A nanobody against ribosomal protein uS9

Target, small ribosomal subunit protein uS9 from Elusimicrobiota: MGKNEAVRATGRRKNAIAQVRVLPKGEGKITVNAKPVEIYFNGLPHQVRDVRSPLEVIESAKGNDYVVKVIGGGISGQAGAARHAIARALVKVDEKNKKALKAAGFLTRDPRMVERKKSGQPKARKRFQYSKR

Starting nanobody: QVKLQESGGGLVQPGESLTLSCAVSVRLSTVHRMGWYRQAPGKQREMVASIAIDEIAKYLDSVKGRFTVSRDNTKNTVKLQMNSLKPEDTAIYYCNAKRYRNTRESEYWGQGTQVTVSS

Modelled complex:
Amino acid sequence: MGKNEAVRATGRRKNAIAQVRVLPKGEGKITVNAKPVEIYFNGLPHQVRDVRSPLEVIESAKGNDYVVKVIGGGISGQAGAARHAIARALVKVDEKNKKALKAAGFLTRDPRMVERKKSGQPKARKRFQYSKR
Amino acid sequence: QVKLQESGGGLVQPGESLTLSCAVSVRLSTVHRMGWYRQAPGKQREMVASIAIDEIAKYLDSVKGRFTVSRDNTKNTVKLQMNSLKPEDTAIYYCNAKRYRNTRESEYWGQGTQVTVSS
Repeated sequence: MGKNEAVRATGRRKNAIAQVRVLPKGEGKITVNAKPVEIYFNGLPHQVRDVRSPLEVIESAKGNDYVVKVIGGGISGQAGAARHAIARALVKVDEKNKKALKAAGFLTRDPRMVERKKSGQPKARKRFQYSKR
Repeated sequence: QVKLQESGGGLVQPGESLTLSCAVSVRLSTVHRMGWYRQAPGKQREMVASIAIDEIAKYLDSVKGRFTVSRDNTKNTVKLQMNSLKPEDTAIYYCNAKRYRNTRESEYWGQGTQVTVSS
């Protein structure tokens, strides 16, 4: 309470975990493990685009910088985890951001390993025709 | 998919105003960016205005101060108020929408509405 605390959040995708700290009064810069996001992902445009995509949904988010630490998983998983962390942080910055980020799919971790919850039609892994609940 | 329907185009004289409207077939709360583009004959299509879901707008320099974009999530419409129209604003105006679904971005276009500013 006695000091301004940076907004923080955690994101996950596959085995990757990302932690973000939001720095106000920034220029939309993102660092991942102390490297610019473009350098960390070796210039791979899909991963960089994934990490930046919450800033395309919430235009005001480009007024902050983002410090992300990632561990575990592969490059694709880490990009997804970072995206997830940033999206969750943006909801903490302003709750009004939640609806747009949820609609974009940025607040869910990963549908890749689908053990489908009751969404109206049961689905399971490739060999699993029905999910009994 | 997203369907966009423009309306409000027409013929006006210089200095007059028009309001373009774009009806959107899905909830605007799921559409992160709406835009207005224009294309005059023989020219490339150019962005005139865009507005993000958090209502931050951007404008082509030549229309700043004259045009205002707005979005109404309740009525699922996006509007472009065009004041002080000039013959250079003559073009077909297109509504554009960008939406993320399952973390993938898709872009949609309307059919366009003609705006003609005569001398």

The site was largely helical, covering target residues S53 to K62, R83, and K99 to F106. The binder's R33 and K58 formed salt bridges with target E59, and its D54 hydrogen-bonded to the backbone of target E59 and S60. Its CDR3 laid Y100 across target S53, V57, A104 and F106, with T103 beside target R83. Numbering is sequential along each chain, not an antibody scheme. All structures and binding outcomes here were computed, not measured.

The edits I56R and R101K left a weaker predicted binder. In CDR2, arginine lay against target E59 and S60 as isoleucine had, gaining no salt bridge. In CDR3, lysine still grazed target A104 but no longer A103. These small differences do not explain the loss.

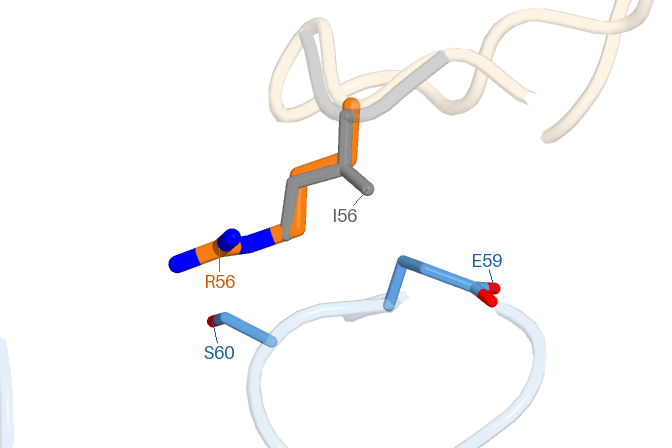
I56R beside target E59 and S60, with the old side chain gray, the new one orange and target residues blue. Only one of the repeated predictions is pictured each time, with dashes for its possible hydrogen bonds; some don't hold up in repeat predictions, and the text doesn't count them.

With R33Y, I53M and T103I, the modelled hold loosened greatly. M53 and I103 kept their predecessors' contacts, but Y33 in CDR1 gave up the salt bridge to target E59. That lost charge pairing seems the likeliest cause, though the edits were not separated.

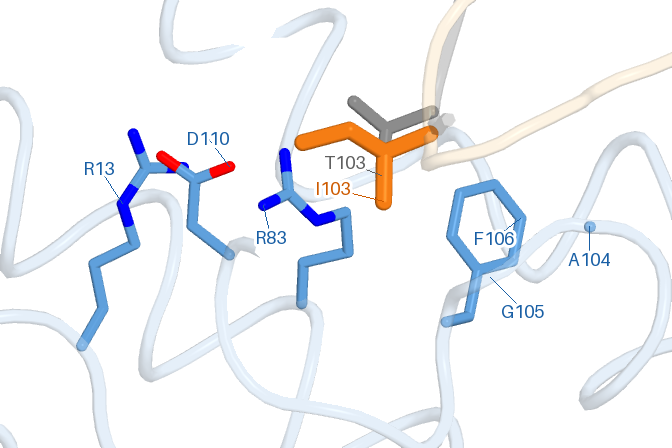
T103I with target R83, A104, G105 and F106.

With D54I, K58Q and T103D, the nanobody was predicted to grip much worse. It could not be placed reliably, so the new contacts are unknown. Isoleucine cannot make aspartate's side-chain hydrogen bonds, and glutamine lacks the charge that paired with target E59.

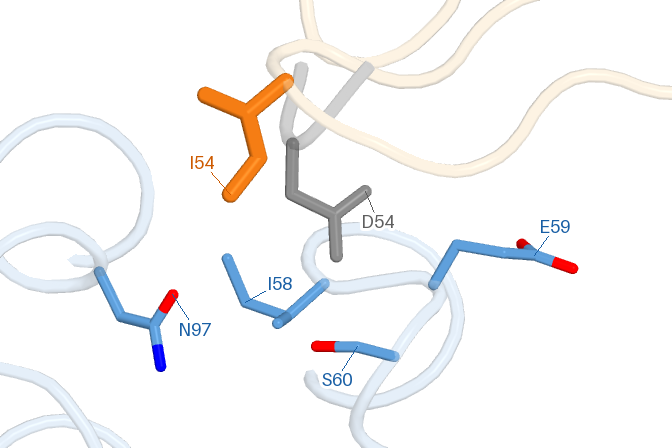
D54I laid onto the earlier pose, near target I58, E59 and S60.

T30S and D54Y left a far weaker predicted binder, again without a dependable placement. Serine removed a methyl group from a CDR1 residue touching target A103, while tyrosine put a large ring where a compact carboxylate had bonded to the target backbone.

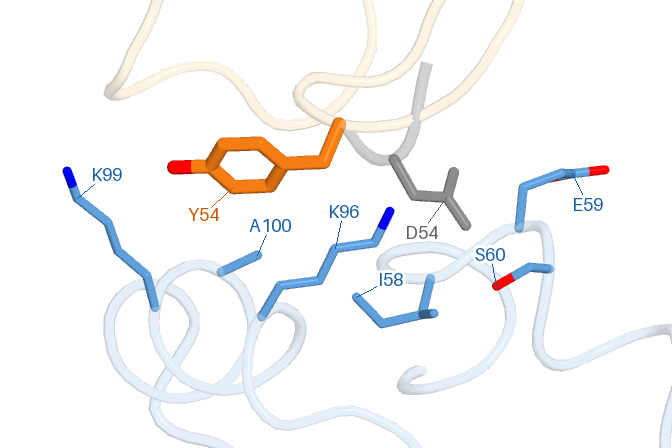
D54Y among target I58, E59, S60, K96, K99 and A100.

With S29Q, Y100W and R101V, the computed hold was about unchanged. The pose shifted: Q29 let go of target K99, and W100 traded target S53 for E56 while keeping V57, A104 and F106. The binder's H32 gained a hydrogen bond to the backbone of target A100 and touched A104. Gains and losses may have cancelled, and the starting sequence remained the working design.

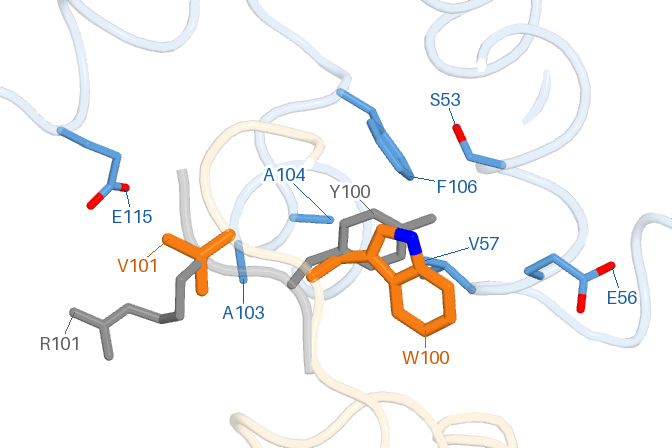
Y100W and R101V, with the old binder laid onto the new pose, near target S53, E56, V57, A104 and F106.

With I53V, Y100F and T103F, the nanobody was predicted to grip better. V53 touched target V57 as well as A100, and F100 added target E56 to tyrosine's contacts. F103 stayed against target R83 and F106 but lost G105 and the backbone hydrogen bond to A104. Nonpolar side chains plausibly suited this largely nonpolar patch, though no single edit can be credited. This mutant became the working design.

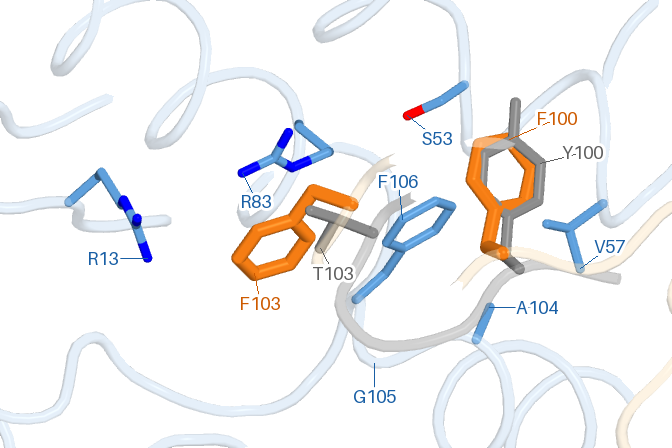
Y100F and T103F with target S53, V57, R83, A104 and F106.

S29E, D54E and F100L left a much weaker predicted binder with no trustworthy pose. Glutamate kept the charge at binder position 54, but its extra methylene may have misplaced the carboxylate. Leucine also removed the ring that had covered target V57 and F106.

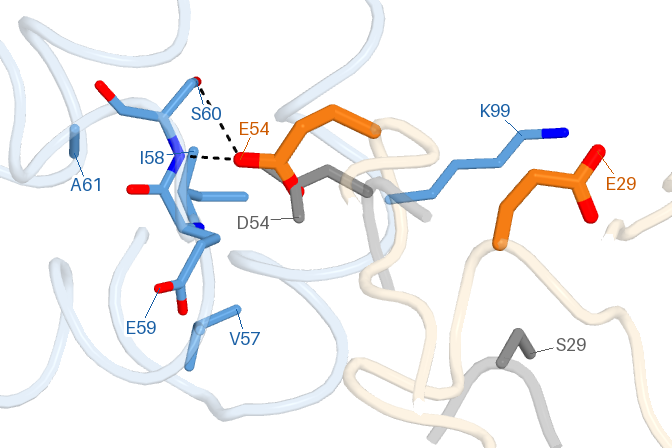
D54E and S29E near target I58, E59, S60 and K99.

With S29W and F103V, the predicted hold tightened. Serine had by now only skimmed target K99 and A103, whereas tryptophan rested against K99, whose long aliphatic stem can suit a ring. V103 kept target R83 and F106 and recovered both G105 and the backbone hydrogen bond to A104. Either edit may have helped, and both were carried into the working design.

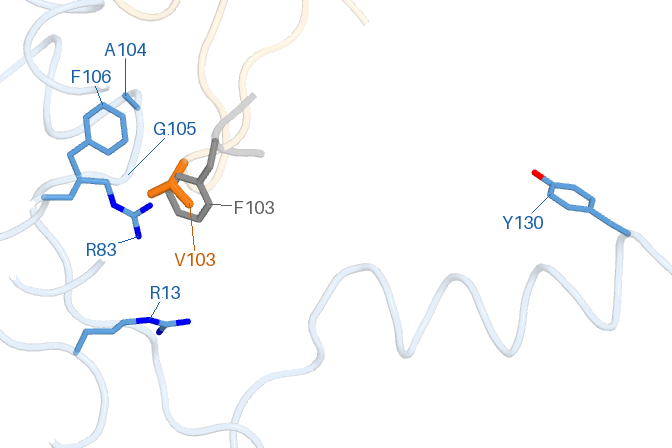
F103V with target R83, A104, G105 and F106.

With D54P and F100G, the nanobody was expected to grip far worse, and its position became uncertain. Proline offered no side-chain hydrogen bonds to target E59 and S60, and glycine had nothing to lay over V57 and F106.

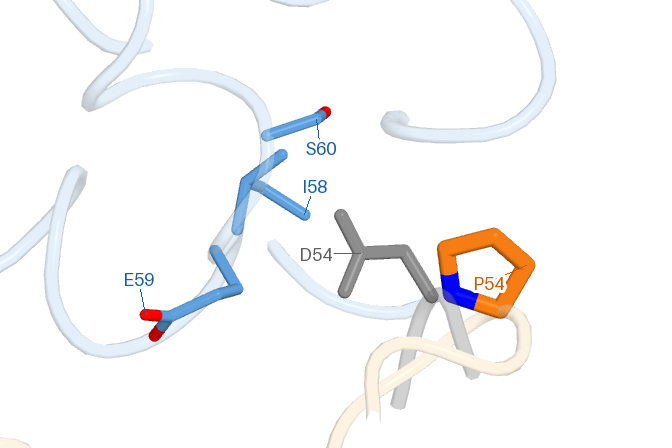
D54P laid onto the earlier pose, beside target I58, E59 and S60.

D54N and R101F left a far weaker predicted binder. Asparagine is nearly aspartate's shape, yet it lost the hydrogen bonds and only brushed target I58, E59 and S60, while the binder's I56 slipped off S60. F101, like arginine, hardly met target A104. This suggests that the charged carboxylate mattered, probably as a strong acceptor for backbone amides.

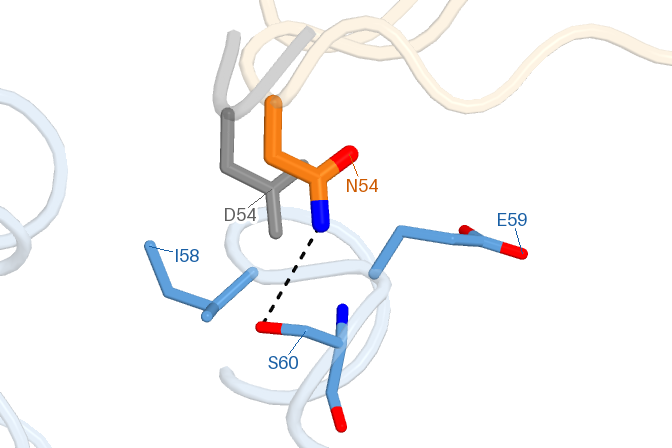
D54N beside target I58, E59 and S60.

With V53L, K58H and F100W, the modelled hold loosened sharply. L53 and W100 kept the previous contacts, but H58 made a hydrogen bond to target E59 in place of lysine's salt bridge. The binder's D54 also lost target I58, although its N102 gained a backbone hydrogen bond to target A104. Since W100 had been tolerated earlier, the missing positive charge is a reasonable suspect.

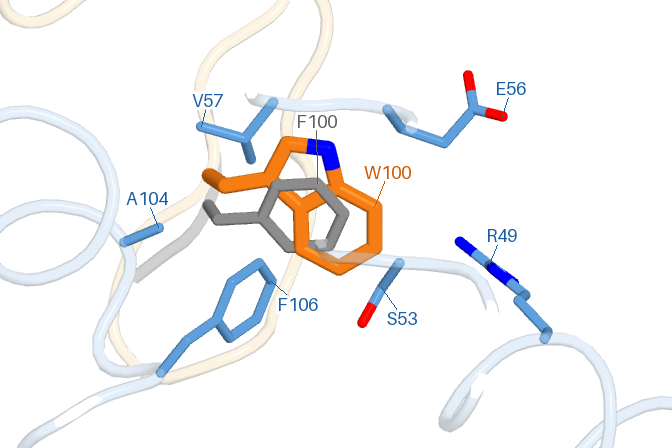
F100W with target S53, E56, V57, A104 and F106.

With H32V and D54R, the nanobody was predicted to grip much worse, and no reliable arrangement emerged. Valine shortened a CDR1 side chain that had touched target V57. Arginine put a long, positive hydrogen-bond donor where a short acceptor had fitted.

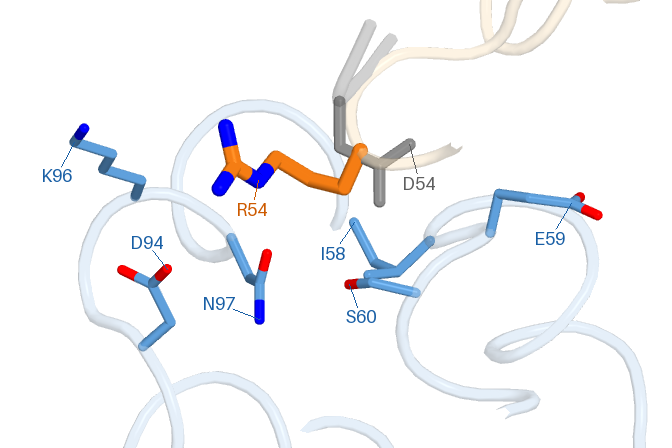
D54R laid onto the earlier pose, near target I58, E59 and S60.

R101K and N102W left a weaker predicted binder. Both CDR3 positions had only grazed target A104. Lysine still did, while tryptophan reached target P111. The contacts give no clear reason for the decline.

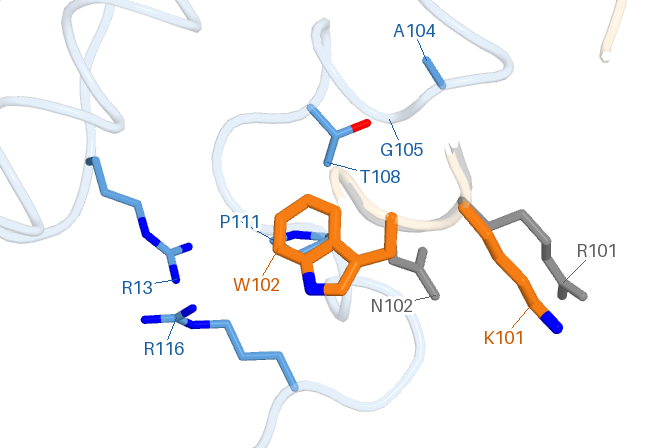
N102W and R101K near target A104, G105 and P111.

With D54S, I56L and N102T, the computed hold loosened greatly. S54 made no lasting contact, L56 kept target E59 but lost S60, and the binder's V53 left target A100. T102 remained marginal. A small hydroxyl apparently could not replace the carboxylate in holding CDR2 down.

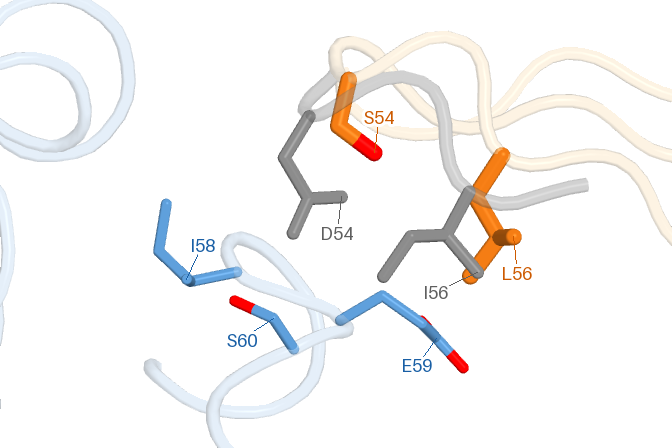
D54S and I56L beside target I58, E59 and S60.

With R33K and D54Y, the nanobody was predicted to grip far worse. K33 preserved the salt bridge to target E59. Y54 abandoned target E59 and S60, instead touching I58 and N97 and hydrogen-bonding to the backbone of K96 and A100, while the binder's V53 lost A100. The new bonds seemingly did not compensate for the old.

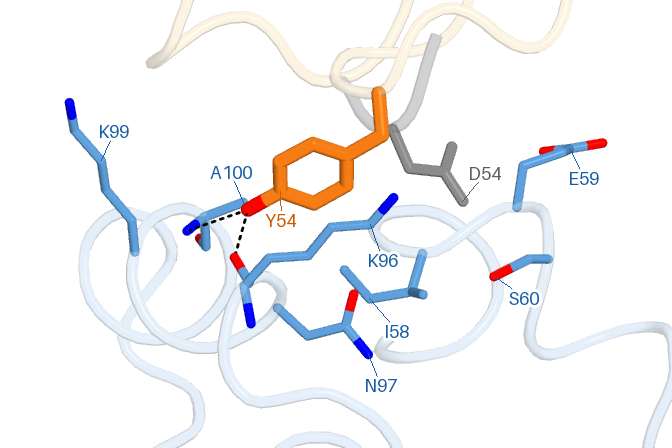
D54Y among target I58, E59, S60, K96, N97 and A100.

R33S, D54P and I56V left a much weaker predicted binder. S33 lost the salt bridge, and P54 and V56 touched only target E59, with aspartate's hydrogen bonds gone. The binder's H32 and N102 found new contacts with target E56 and A104 respectively, apparently too little to offset those losses.

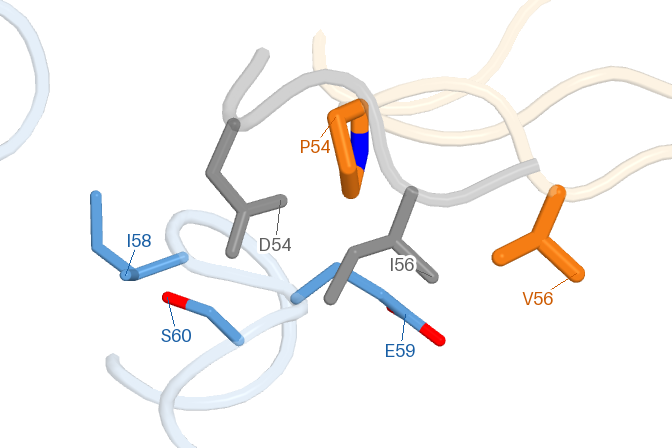
D54P and I56V beside target I58, E59 and S60.

With T30S, D54L and F100Y, the predicted hold loosened markedly. S30 released target A103, and L54, similar to aspartate in shape but nonpolar, merely skimmed target I58 and N97. Y100 lost target E56, returning to its starting contacts, so the missing aspartate probably cost more than the added hydroxyl.

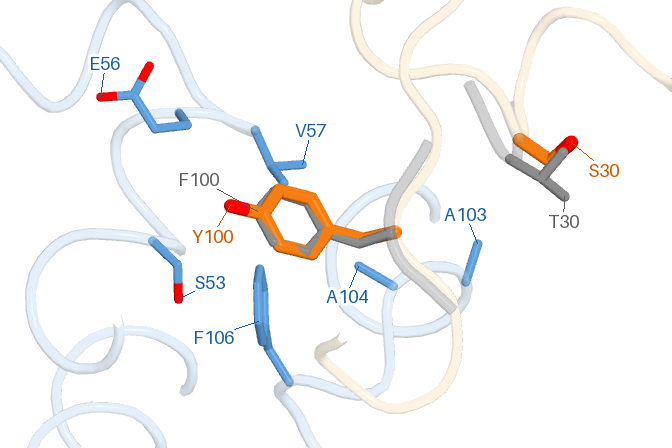
F100Y and T30S near target S53, E56, V57, A103 and F106.

The best design overall carried S29W, I53V, Y100F and T103V. It had a confidently modelled interface and was predicted to bind better than the starting nanobody.

Final sequence: QVKLQESGGGLVQPGESLTLSCAVSVRLWTVHRMGWYRQAPGKQREMVASIAVDEIAKYLDSVKGRFTVSRDNTKNTVKLQMNSLKPEDTAIYYCNAKRFRNVRESEYWGQGTQVTVSS

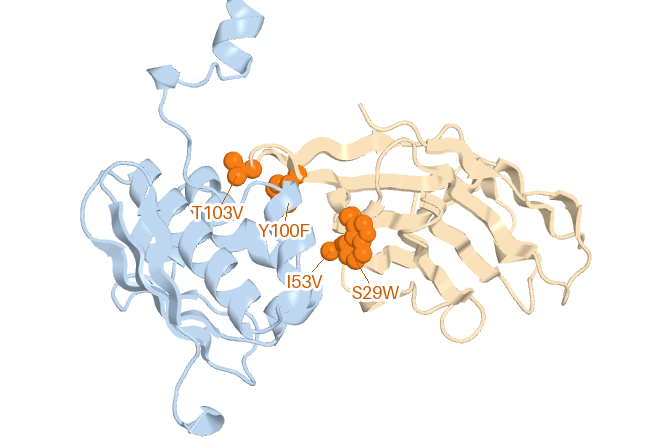
The final complex, with the target pale blue, the binder pale orange and side chains that differ from the start as orange spheres.

Against this target, the predictions favor a precise polar fit around E59 and S60. That means aspartate at binder position 54 to hydrogen-bond with the backbone, and positive side chains at 33 and 58 to pair with target E59. Every mutant that replaced D54 or removed either positive charge fared far worse in the models, although each carried other edits too.

On the neighboring nonpolar patch, they favor an aromatic ring at binder position 100 over target V57, A104 and F106, with phenylalanine in the best design. Valine suited position 53 against target A100, and also position 103, where it allowed the backbone hydrogen bond to target A104. Tryptophan at 29 covered target K99, while the binder's T30, H32 and I56 kept their original contacts. The models argue against disturbing the residues around target E59 or stripping the ring from position 100, and showed no clear gain from editing the peripheral binder positions 101 and 102.